User: The target is a lipocalin-like domain-containing protein.

Target sequence: MKTICTLLLSAMALASCQQKTNSTDTSDNQLIGTWKLVSSKVITKGDTSETFPVPNREMIKMFTDKEFAFFNHNIRATSKDSTVFSAGSGTYELKGEEYTEHLTYCNYREWENHDFHFKLKLKNDTLIQTGVEKIDSLGIDQEIIEIYVKK

Starting binder: QPSLWERVLRFLRNSPKLQERYAGAEAHVRRIADEIQAAGGTDDEIDAAVLEAARTDPELFDLLVLYDRAANR

Here is the predicted structure of the unmutated complex.
């Protein structure tokens, strides 16, 4: 009786130890922080559009160890107000350069509850995000190329 | 770099689903552009008028937000 219980407890302890080895929260997560968009291109059906910079616009993207958020609107508020605003947030995974976003909250609801698979390249204080964004309900199928610098 | 109003119309052209959904907003943008161009106005003036019109045109406002989300990810 006591010997069997000891063996079972030992197996459970080993399984618990193995579970901790897959954490992505390390001191070396260079993604954590706030990033400012400096360049954006969108490619649709072979058409390339440079979509950022735009006068009086700022977009930031923020990362914690498990979550992301972005905000994009006018830098200067006017008496007539800002007429364009977008924001969203969710969870992410980064495995090497393979980046997956699960977008949970977005002011444009068709983006919500999509997983987006991108490639991230981090070099110094520069972040390059590339990949395909597809929203079938709107007929959106586009490649994006975004370049950020750390704030 | 094309003006905002031109980029929005190009964005619509890439998807029949967007064209159907935002037909009223597209017509509104084209009317603004036609009127200002006929008066000798600039693309900057058209962009400003489109942004002002969105304050009272919910479909146009929604289109501008959608464009901004899709273009500035």
């Amino acid at each position: 009786m006591k010997t069997i219980c000891t063996l079972l407890l030992s197996a459970m302890a080993l399984a618990s130890c193995q579970q901790k080895t897959n954490s992505t929260d390390t001191s070396d997560n260079q993604l954590i922080g706030t990033w400012k968009l400096v360049s954006s291109k969108v490619i649709t059906k072979g058409d390339t559009s440079e979509t950022f910079p735009v006068p009086n616009r700022e977009m930031i993207k923020m990362f914690t160890d498990k979550e992301f958020a972005f905000f994009n609107h006018n830098i200067r508020a006017t008496s007539k107000d800002s007429t364009v605003f977008s924001a969203g947030s969710g969870t992410y995974e980064l495995k090497g350069e393979e980046y997956t976003e699960h977008l949970t909250y977005c002011n444009y609801r068709e983006w919500e509850n999509h997983d987006f698979h991108f490639k991230l390249k981090l070099k110094n204080d520069t972040l390059i995000q590339t990949g395909v964004e597809k929203i079938d309900s709107l007929g959106i199928d586009q490649e994006i190329i975004e370049i950020y610098v750390k704030k | 770099q094309p003006s905002l109003w031109e980029r929005v119309l190009r964005f619509l052209r890439n998807s029949p689903k967007l064209q159907e959904r935002y037909a009223g907003a597209e017509a509104h943008v084209r009317r603004i552009a036609d009127e200002i161009q006929a008066a000798g106005g600039t693309d900057d003036e058209i962009d400003a008028a489109v942004l002002e019109a969105a304050r009272t045109d919910p479909e146009l406002f929604d289109l501008l937000v959608l464009y901004d989300r899709a273009a500035n990810r």

All structures and outcomes here are computed, so every effect on binding is a prediction rather than a measurement.

What does the binder substitution E52A do?

Model: The design is about level with the start by the score, so the start remains the running best. Binder E52 only grazes target K80, suggesting little to lose, though the variant's pose is too uncertain to confirm that.

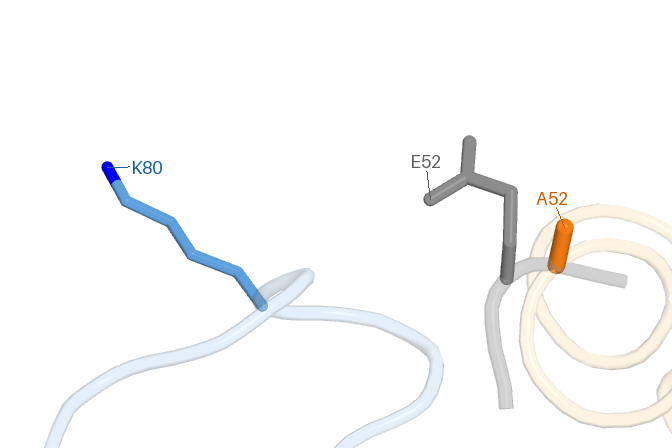
E52A near target K80, with the old side chain gray, the new one orange and target residues blue. Dashes in these pictures mark polar contacts in a single prediction; the text counts only contacts that most of the models share.

User: What about Q1L?

Model: It is superior by the score and becomes the running best. Binder Q1 hardly reaches target E50, whereas L1 rests against E50, T51 and V54. Leucine plausibly suits the nonpolar parts of that patch.

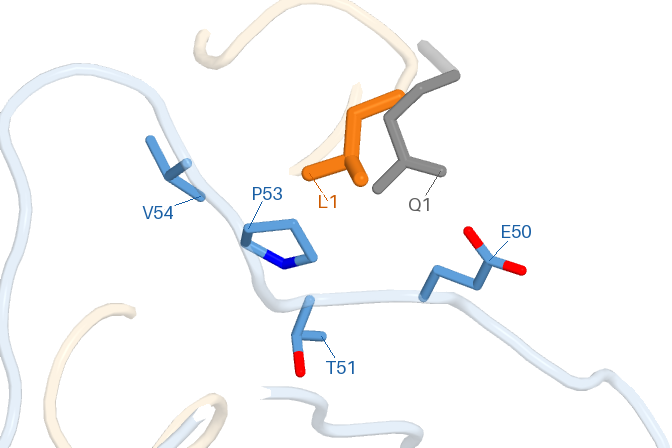
Q1L beside target E50, T51, P53 and V54.

User: Keeping L1, how does R10G fare?

Model: This design is inferior and is set aside. Glycine cannot supply binder R10's hydrogen bond to target S49 and may loosen the first helix, but its pose is unreliable.

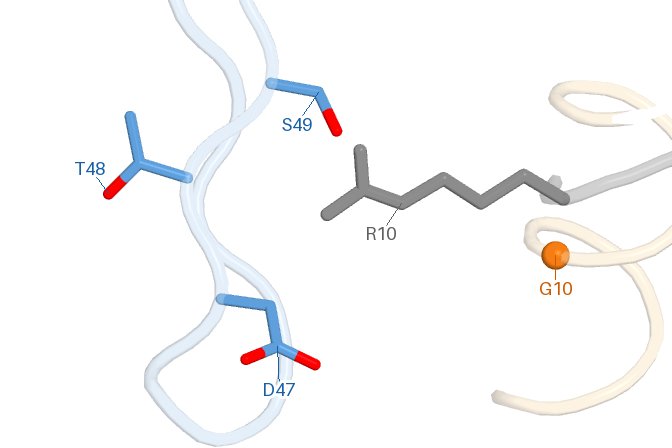
R10G with target D47, T48 and S49.

User: And L51N?

Model: Far superior by the score, it joins Q1L in the running best. In the third helix, binder L51 merely brushes target D81 and S82. N51 hydrogen-bonds to the target backbone at S79 and D81 and contacts T83, so an amide seems to suit this polar stretch. Binder L4 also gains contact with target S82, and binder D44 a salt bridge to target K80.

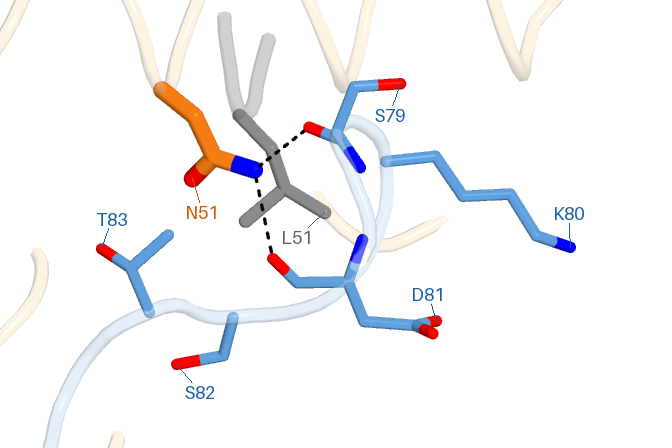
L51N alongside target S79 through T83.

User: What happens with N72G?

Model: The score is essentially unchanged, and the running best stands. Either binder residue hydrogen-bonds through its backbone to the target's own N72, which may explain why the side chain is dispensable here.

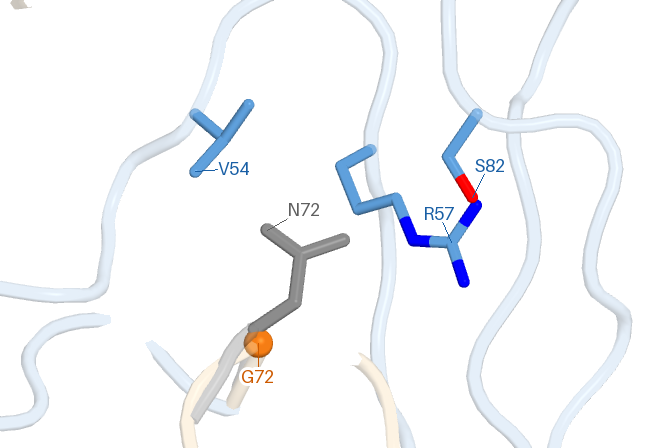
N72G with target V54, R57 and S82.

User: How about R7K?

Model: It is far inferior, so R7 stays. In the first helix, a faint contact with target V54 gives way to one with E50, and binder L1 loses target V54. With the charge preserved, these small changes hardly explain so large a drop.

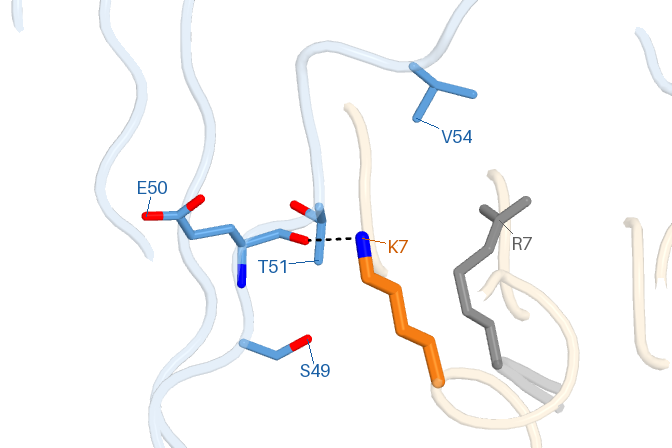
R7K near target S49, E50, T51 and V54.

User: What does D44A do?

Model: By the score it is inferior, and D44 is retained. Alanine gives up the salt bridge to target K80, and binder D47 and A48 lose nearby contacts. Despite gains elsewhere, the charge pair probably helps seat the third helix.

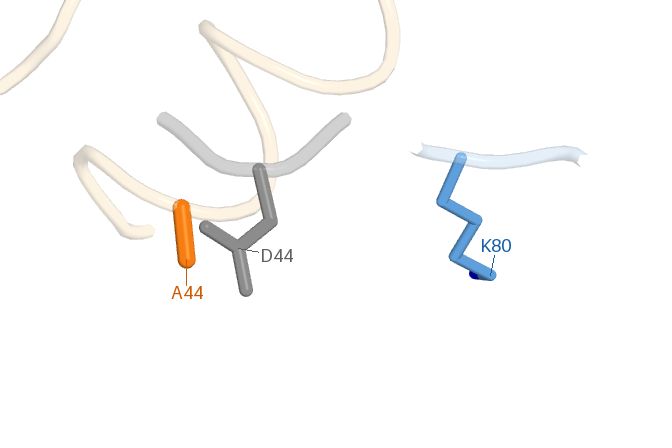
D44A beside target K80.

User: And L4K?

Model: This is inferior too, and is dropped. Binder K4 trades leucine's contact with target S82 for a salt bridge to D81. Meanwhile, binder N51 loses its hydrogen bond to target D81 and its contact with T83, so the new pairing may displace more useful ones.

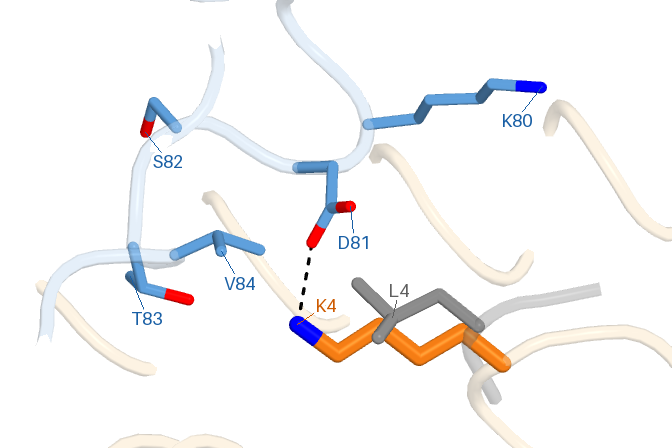
L4K with target K80 through V84.

User: What comes of R69L+R73H?

Model: The design is superior by the score, and both substitutions enter the running best. In the fourth helix, binder L69 gives up arginine's salt bridge to target E133, keeps F70, C106, Y108 and W111, and adds S86. At the binder's tip, H73 replaces salt bridges to target E133 and E146 with hydrogen bonds to E101, W111 and E133, nestling against F70, L103 and F116. This design alone cannot apportion the credit.

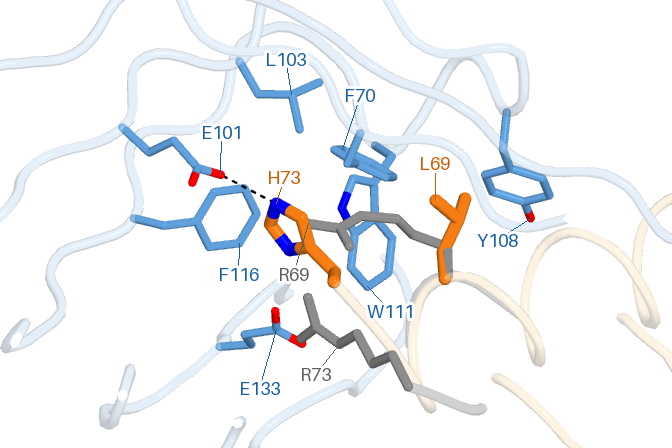
R69L+R73H among target F70, E101, Y108, W111 and E133, with the old binder laid onto the new pose.

User: What if H73R follows?

Model: The result is about even, so H73 stays. Binder R73 forms salt bridges with target E101 and E133 and still touches F70, W111 and F116, though it sits near positively charged K61. Since restoring arginine costs little, R69L appears to carry the preceding gain, probably because leucine suits its aromatic surroundings.

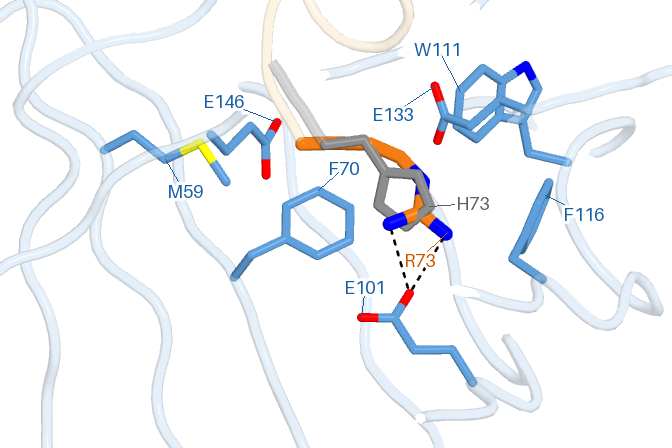
H73R among target F70, E101, W111, F116 and E133.

User: How does L18Y compare?

Model: It is inferior to the running best and is not kept. In the second helix, tyrosine preserves leucine's contact with target L138 and adds a hydrogen bond to its backbone. However, binder S15 loses its own bond there, and binder N14 its bond to target K45, suggesting that the ring crowds its neighbors.

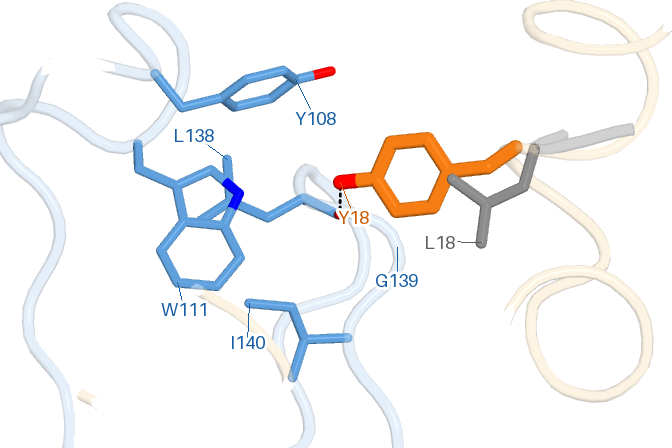
L18Y near target L138, G139 and I140.

User: And Y67T+A71Q?

Model: The pair is inferior by the score and is left behind. Binder position 67 loses a marginal contact with target T51, while Q71 keeps alanine's backbone bonds to target S40 and T51. Binder N72 loses target S40 and F52, and binder H73 loses target L103. The tail may fit less well, but neither substitution is isolated.

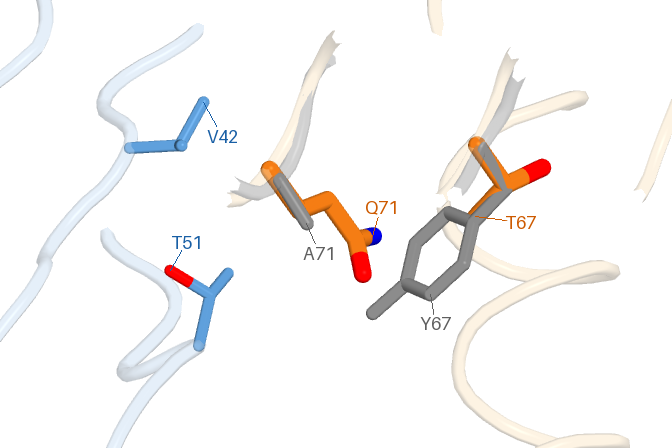
Y67T+A71Q with target V42 and T51.

User: What about D62L+V65I?

Model: This design is far inferior, and neither substitution is kept. In the running best, binder V65 lies against target Y108, which binder D62 just skims. The variant cannot be placed reliably, so crowding at that tyrosine is only a guess.

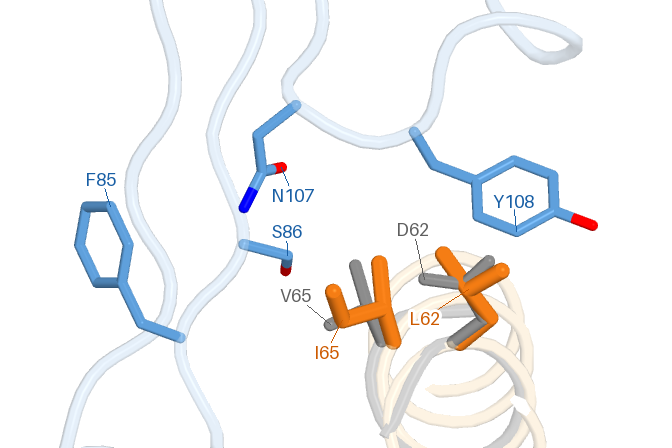
D62L+V65I near target N107 and Y108, with the variant laid onto the earlier pose.

User: How does D68L+A70S do?

Model: It is also far inferior and is discarded. Binder D68 makes a salt bridge to target R57 and a hydrogen bond to S86, neither possible for a leucine side chain. Binder A70 bonds through its backbone to target Q142. Losing the polar group may matter, but the new pose is uncertain and either substitution could be responsible.

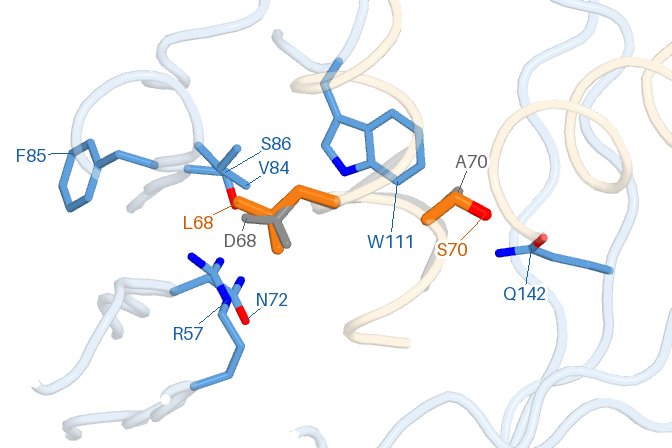
D68L+A70S with target R57, S86 and Q142, with the variant laid onto the earlier pose.

User: What does N14E+N72S give?

Model: A far inferior design by the score, leaving the running best intact. Binder position 14 loses target T44 and K45, position 72 loses target L37, S40, F52 and N72, and the pose shifts. The earlier tolerance of N72G casts suspicion on N14E, though that was a different substitution in a different background.

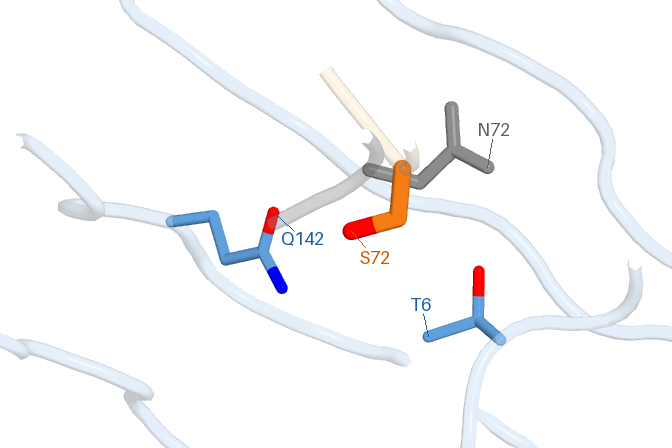
N72S with target T6 and Q142, with the old binder laid onto the new pose.

User: And L69W?

Model: Tryptophan is far inferior, so L69 stays. Binder W69 still meets target F70, C106 and W111 but loses S86 and Y108, while binder D68, N72 and H73 also shed contacts. The rigid ring is probably too bulky for this pocket.

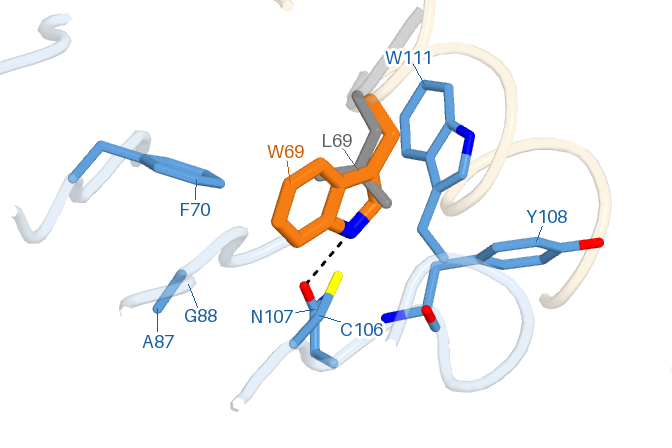
L69W among target F70, C106, Y108 and W111.

User: What about V65L+D68N?

Model: It roughly ties by the score and is not adopted. Binder L65 keeps target Y108 and adds S86 and N107. Binder N68 loses the salt bridge to target R57 but retains the hydrogen bond to S86. Either that bridge is dispensable or the added packing offsets its loss.

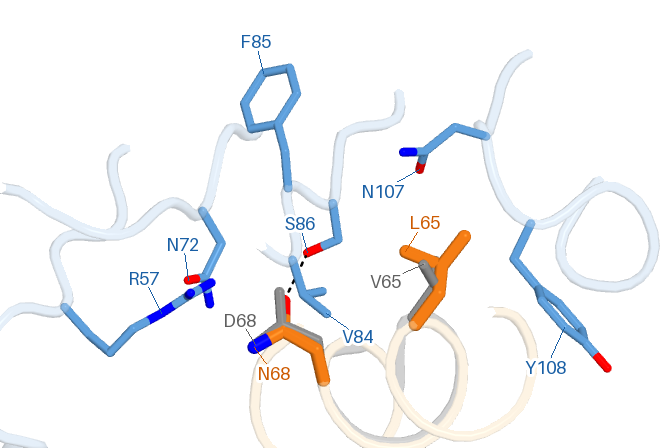
V65L+D68N with target R57, S86, N107 and Y108.

User: Which design is best overall, and what does this target want?

Model: The best carries Q1L+L51N+R69L+R73H. It is far superior to the start by the score, with a confidently predicted interface.

Its sequence: LPSLWERVLRFLRNSPKLQERYAGAEAHVRRIADEIQAAGGTDDEIDAAVNEAARTDPELFDLLVLYDLAANH

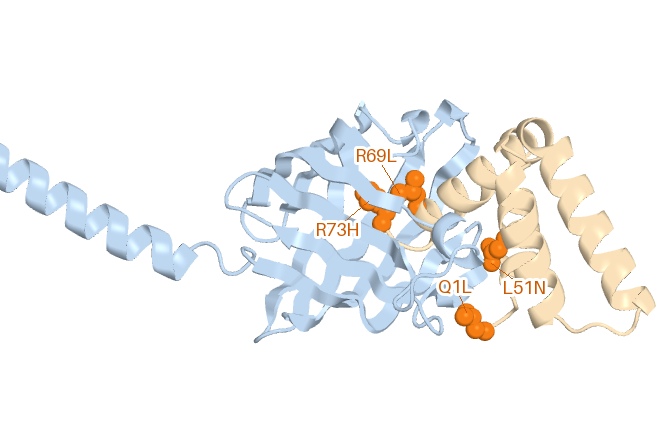
The whole complex, with the target pale blue, the binder pale orange and side chains that differ from the start as orange spheres.

The predictions favor a medium-sized nonpolar side chain at binder position 69, against target F70, C106, Y108 and W111, with binder L66 alongside. They also favor an amide at 51 to bond with the target backbone, and leucine at 1 against target V54. Histidine or arginine serves at 73, near target E101 and E133.

On the binder, they support keeping leucine at 4 and 18, arginine at 7 and 10, and an acid at 44 facing target K80. Paired substitutions argue more tentatively for N14 and a hydrogen-bonding side chain at 68. They disfavor bulky aromatics at 18 and 69, and new contacts that come at the expense of a neighbor's hydrogen bonds.